The target is methionyl-tRNA formyltransferase from Gammaproteobacteria.

Target sequence: MDAGKQVEKRADGTAKPEVQDETLVTYAEKLSKEEARIDWSLSAAQLERCIRAFNPWPMSWLEIEGQPVKVWKASVIDTTTKAAPGTILEANKQGIQVATGDGILNLLSMQPAGKKAMSVQDLLNSRREWFVPGNRLA

Starting nanobody, numbered sequentially along the chain: QVQLVETGGGLVQPGGSLRLSCTASGFSLSIYMLTWYRQAPGKQRELVAVINRSGTLTNYTDSVRGRFTISRDNTKNMVYLQMNSLKPEDTAVYYCNVGFGSSWGQGTQVTVSS

Structure prediction before any mutation:
């Protein structure tokens, strides 16, 4: 067996109907959520497609102060930038503009952990310190 | 809108091999974790194998580990399931999917019979 990890066979003694594949399902769920993390080195166009494809599950997300923040809506600004991927370029009522590997992703609606989804205008009213131009998102 | 086409099933003797293929019509598989499921008569559909977006991580249900290999070719928009050392218990309709999507193709029948 190469790099594959053997999944424990513990489902036999539990109630059908889904016990047999519960460990594999859990593995796949974790993998899906991990892959939904925004990788700023990708292009803005690709990230915008991922944001739409992963809505409503597993939801694209980024980390701020150790907490996941889901991204519900974004748009693409087809303009070049020299800023490193993840750099916040502007943060205002029209969105939070972030440099990517190619183009700019404009975040429009986000959901902090434990909160309802909100516009970035509303989010900036309460969390301006999260989105300081020049800082890099993780 | 996901439309998936599974091919490669057939009738095979125990110990035999088959290679299943799956492609998507009208969209790219490259951004998704991909999965294979199977459904034997009278049974619930079960997850059999998963492969991550880049193809570097795979995992399997215990009953097929070491016999089945999932792989993908994003440049051809394909996912595969190589099935070796087939057993009668592997008889089922096999389905591919993106992630845990709820949209299912017609599947491809695999019958392992002496």

All structures and binding effects here are computational predictions, and none was measured experimentally.

Round 1 tries I31T in the binder's CDR1, where isoleucine rests against target C50. Seemingly, the variant's predicted affinity is lower than that of the starting design, which remains the baseline. Threonine touches target Q46 and C50, and the pose shifts, adding hydrogen bonds elsewhere. These may not repay the loss of a larger nonpolar side chain.

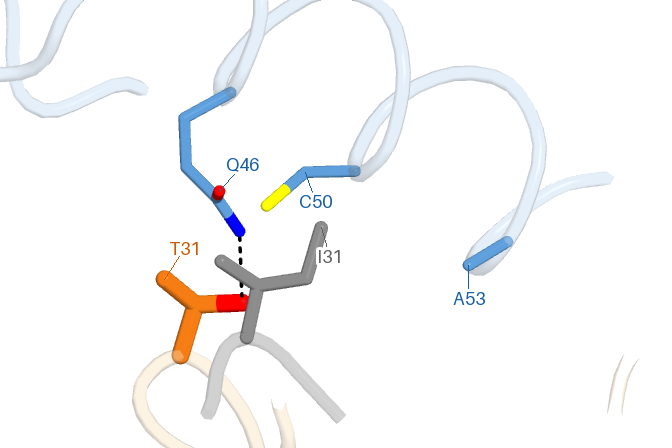
I31T near target Q46, C50 and A53, with the old side chain gray, the new one orange and target residues blue. These views use one predicted model apiece and draw its polar contacts as dashes; some don't hold up in repeat predictions, and the text doesn't count them.

Round 2 tests F100L in CDR3, whose phenylalanine lies against target V25, A28, E29 and W57. The computed outcome is positive for binding, and L100 joins the baseline. In a shifted pose, leucine gives up V25 but keeps the rest. A smaller, still hydrophobic side chain may settle more easily between the target's helix and W57.

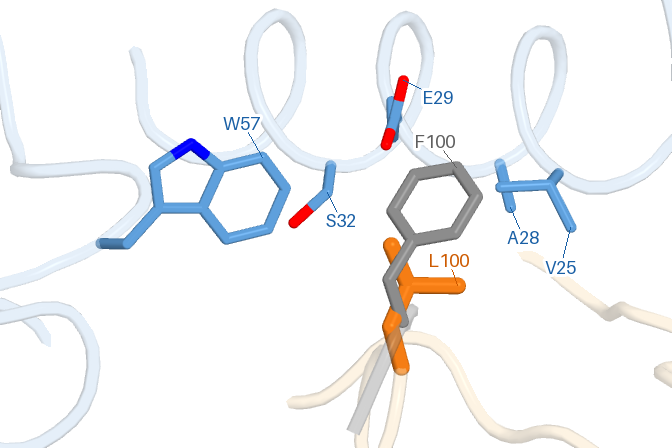
F100L with target V25, A28, E29, S32 and W57.

Round 3 makes N52G in CDR2, removing a side chain that touches target L31. The mutation leaves the binder's predicted hold tighter and is carried forward. Glycine only grazes target L31 and E35, and the pose adjusts. Asparagine's amide may have crowded the nonpolar L31, so removing it could let the loop sit more comfortably.

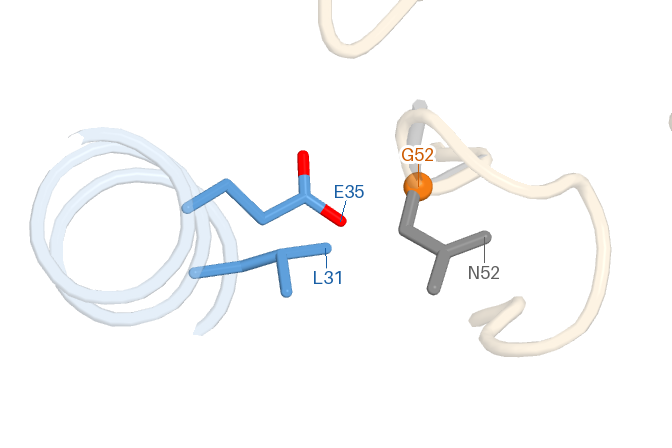
N52G beside target L31 and E35, with the old binder laid onto the new pose.

Round 4 tries V98F at a CDR3 position with no consistent target contact. If you make this mutation, predicted binding goes down, so the baseline keeps valine. Phenylalanine finds no lasting partner either, although the pose moves and binder K43, V50 and L57 gain contacts. The contacts do not explain the loss.

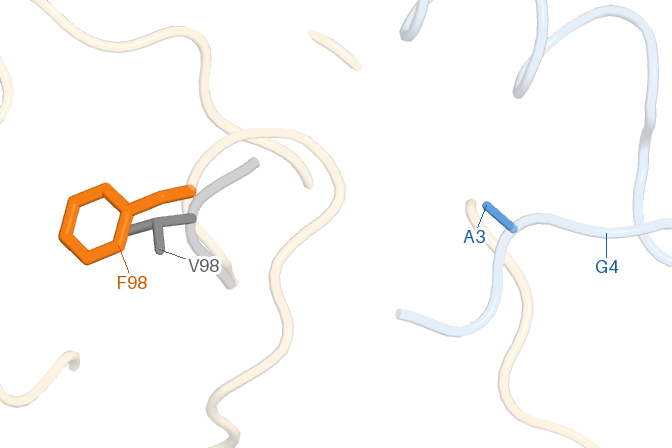
V98F with target A3 and G4.

Round 5 introduces N59H in CDR2, where asparagine lies against the target's helical L24 and Y27. This variant is predicted to bind far worse than the baseline and is set aside. Histidine touches the same residues, but the pose shifts. Binder M33 loses target S32, and binder V50 trades target A28 for Y27, while binder D62 gains a backbone hydrogen bond to target D21. The ring may suit this spot less well than a compact amide.

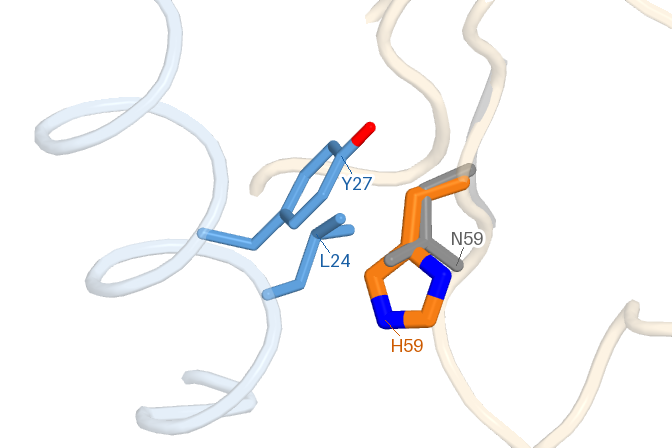
N59H with target L24 and Y27.

Round 6 tests S102Y in CDR3, where serine hydrogen-bonds to the backbone of target D2. The model suggests that the mutation disfavors complex formation, and serine stays. The pose shifts, and tyrosine has no stable contact. Its hydroxyl sits much farther from the main chain, probably too far to replace serine's bond.

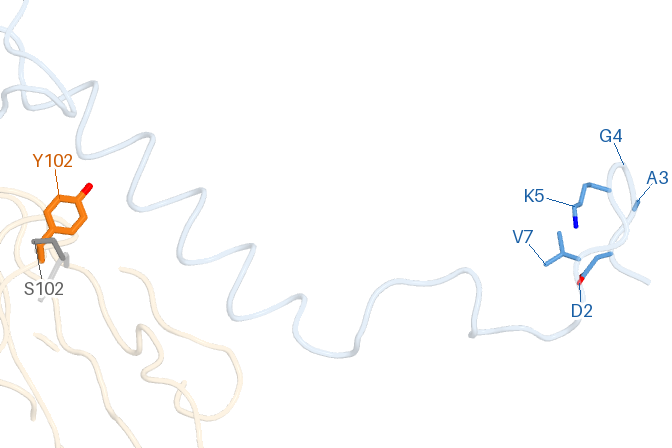
S102Y with target D2, A3, G4, K5 and V7.

Round 7 returns to CDR2 with G52L, replacing the glycine that just brushes target L31 and E35. The variant's predicted affinity is far below the baseline's, so glycine remains. No reliable pose emerges from which to read new contacts. Together with the asparagine result, this suggests that position 52 has little room, even for a hydrophobic side chain.

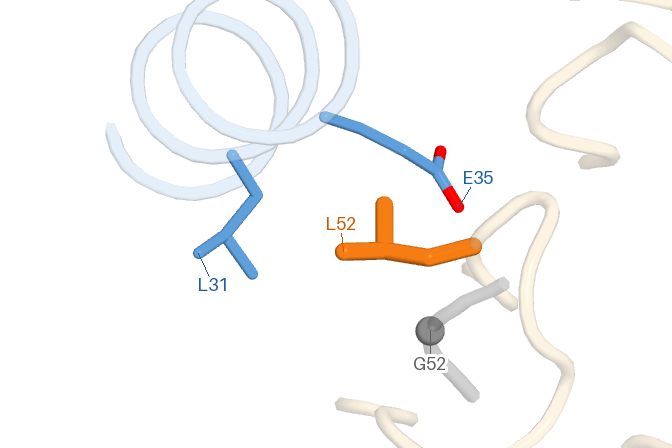
G52L with target L31 and E35.

Round 8 makes Y32L in CDR1, where tyrosine covers target A53 and F54. The computed outcome is negative for binding, and the baseline is unchanged. Leucine keeps F54 but loses A53, while the shifted pose brings binder L57 against target L31. A broad aromatic ring probably spans this nonpolar patch better.

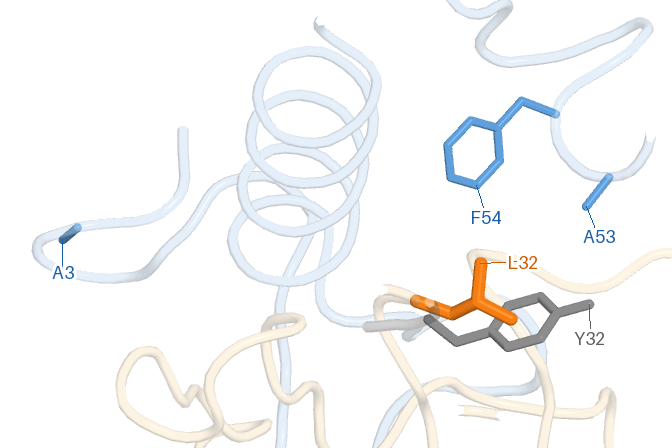
Y32L with target A3, A53 and F54.

Round 9 tries M33L, also in CDR1. In the baseline, this methionine contacts target A28, L31 and S32. The mutation tightens the modelled hold on the target, and L33 is carried forward. Leucine touches only L31, but binder V50 gains target Y27 and binder L57 gains target L31. The shorter, less flexible side chain may let its neighbors close in on the helix.

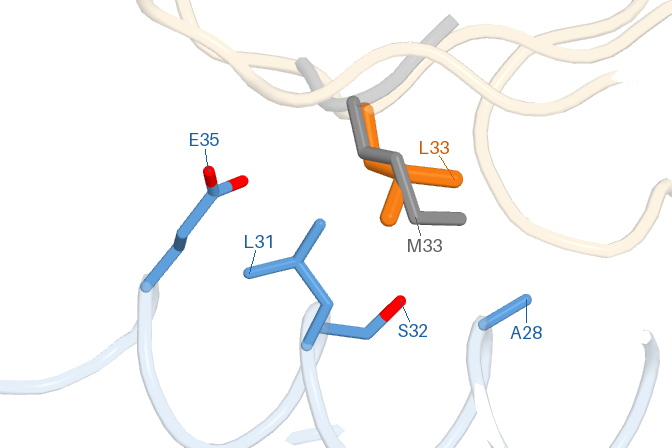
M33L with target A28, L31, S32 and E35.

Round 10 tests R53Y in CDR2. Arginine lies against target E35, with hydrogen bonds involving both its own backbone and that of E35. With this mutation, predicted binding drops sharply, so arginine stays. Tyrosine still touches E35 and keeps the bond made by the binder's backbone, but the bond to the target's backbone disappears. Losing that bond, along with a positive charge beside an acidic residue, is a plausible cause.

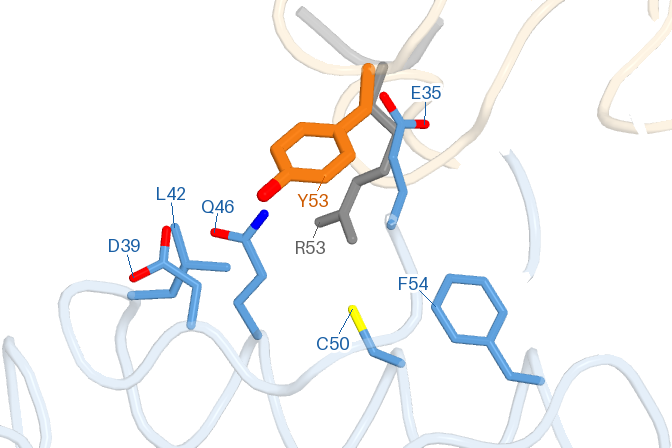
R53Y with target E35, D39, L42, Q46, C50 and F54.

Round 11 makes L33N, changing the CDR1 leucine that rests on target L31. This variant is expected to bind worse than the baseline and is dropped. Asparagine keeps L31 and adds a hydrogen bond to target S32, but binder Y32 loses target A53 and binder L57 loses target L31. The site appears to value compact nonpolar packing over an extra polar bond.

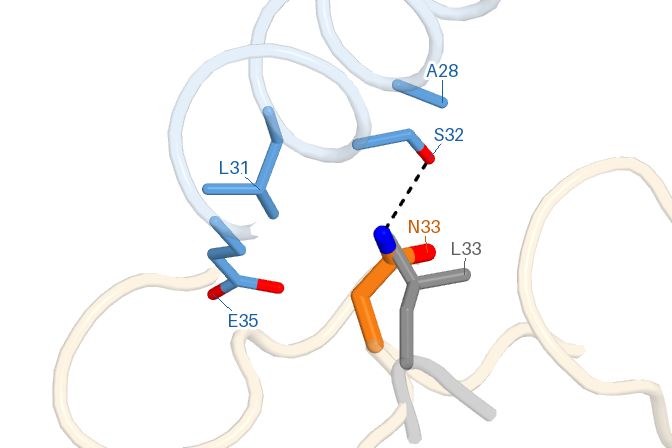
L33N with target A28, L31, S32 and E35.

Round 12 tries G52S at the CDR2 glycine that skims target L31 and E35. By prediction, the mutation leaves complex formation about the same, and the baseline retains glycine. Serine contacts L31, binder S54 gains a backbone hydrogen bond to E35, and binder T61 meets target D21, while binder V50 loses target Y27. Serine seems small enough to fit where asparagine and leucine fare poorly.

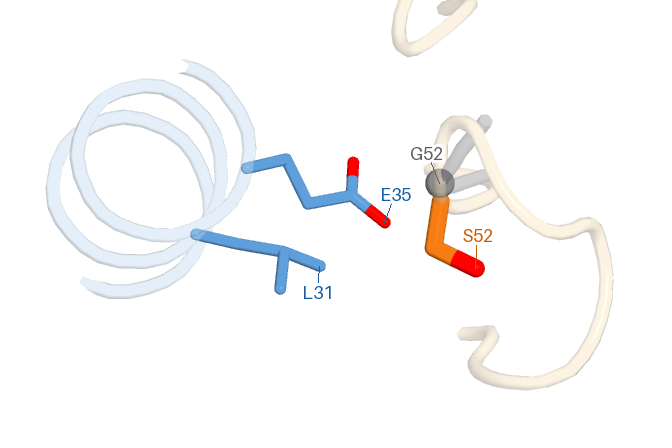
G52S with target L31 and E35.

Round 13 tests N59V, replacing the CDR2 asparagine next to target L24 and Y27. The variant's computed affinity is much lower than the baseline's, and asparagine stays. The model gives no dependable pose, so contacts cannot explain the result. Since histidine also fares badly, the preference may be for asparagine's particular shape and polarity rather than small size alone.

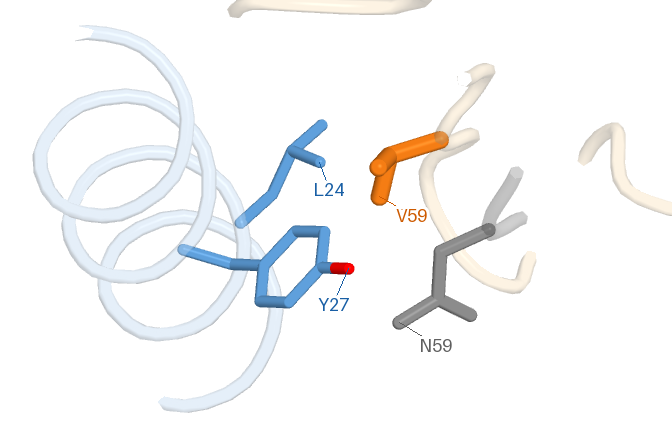
N59V with target L24 and Y27.

Round 14 tries N59I at the same position, where the baseline's asparagine meets target L24 and Y27. The computed outcome is strongly negative for binding, and the mutation is not kept. Isoleucine touches both residues, while binder V50 loses Y27. That small change hardly accounts for so large a loss, but neither a ring nor a branched nonpolar side chain appears to stand in for the amide.

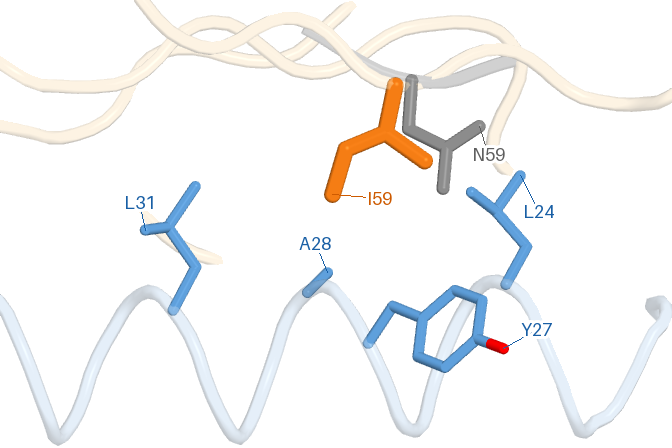
N59I with target L24, Y27, A28 and L31.

Round 15 makes V50W in CDR2, where valine sits against target L24, Y27 and A28. The mutation leaves the predicted hold far looser, so the baseline keeps valine. The binder adopts a different pose, with tryptophan on target A53 and F54. The large ring system probably cannot fit against the helix where valine sits.

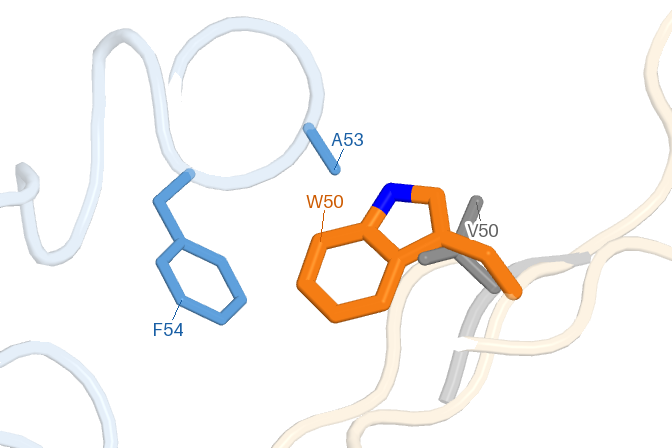
V50W with target A53 and F54, with the old binder laid onto the new pose.

The best design carries F100L, N52G and M33L. It has a confidently modelled interface and is predicted to bind far better than the starting nanobody.

Final sequence: QVQLVETGGGLVQPGGSLRLSCTASGFSLSIYLLTWYRQAPGKQRELVAVIGRSGTLTNYTDSVRGRFTISRDNTKNMVYLQMNSLKPEDTAVYYCNVGLGSSWGQGTQVTVSS

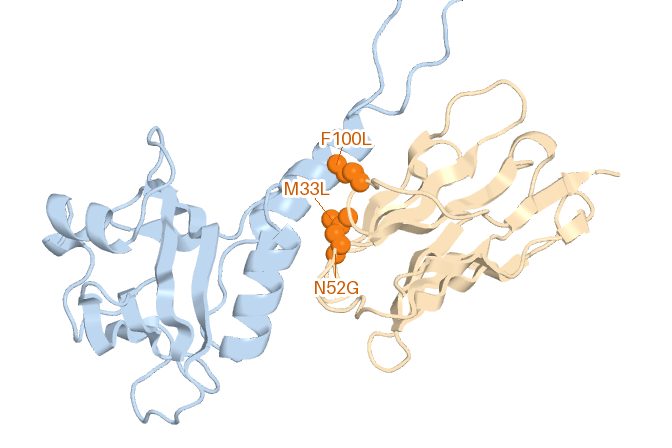
The final complex, with the target pale blue, the binder pale orange and side chains that differ from the start as orange spheres.

Against this target, the predictions favor modestly sized hydrophobic side chains along the helical surface from target L24 to L31. Binder V50 covers target L24, Y27 and A28, binder L33 meets target L31, and binder L100 reaches target A28, E29 and W57. Binder L47 and L57 also pack along this surface, though neither was varied. On the neighboring patch, the predictions prefer binder I31 against target C50 and the aromatic binder Y32 across target A53 and F54.

The favored polar residues are binder R53, which hydrogen-bonds with target E35, and binder N59, beside target L24 and Y27. Every replacement tried at either position carries a large predicted cost. Binder position 52 does best with glycine or serine.

The predictions argue against added bulk at binder positions 50, 52, 98 and 102, and against trading hydrophobic side chains for polar ones at binder positions 31 and 33. They also caution against judging a mutation by the contacts it adds, since each one retained here makes the side chain smaller or more compact and reduces its own contact with the target.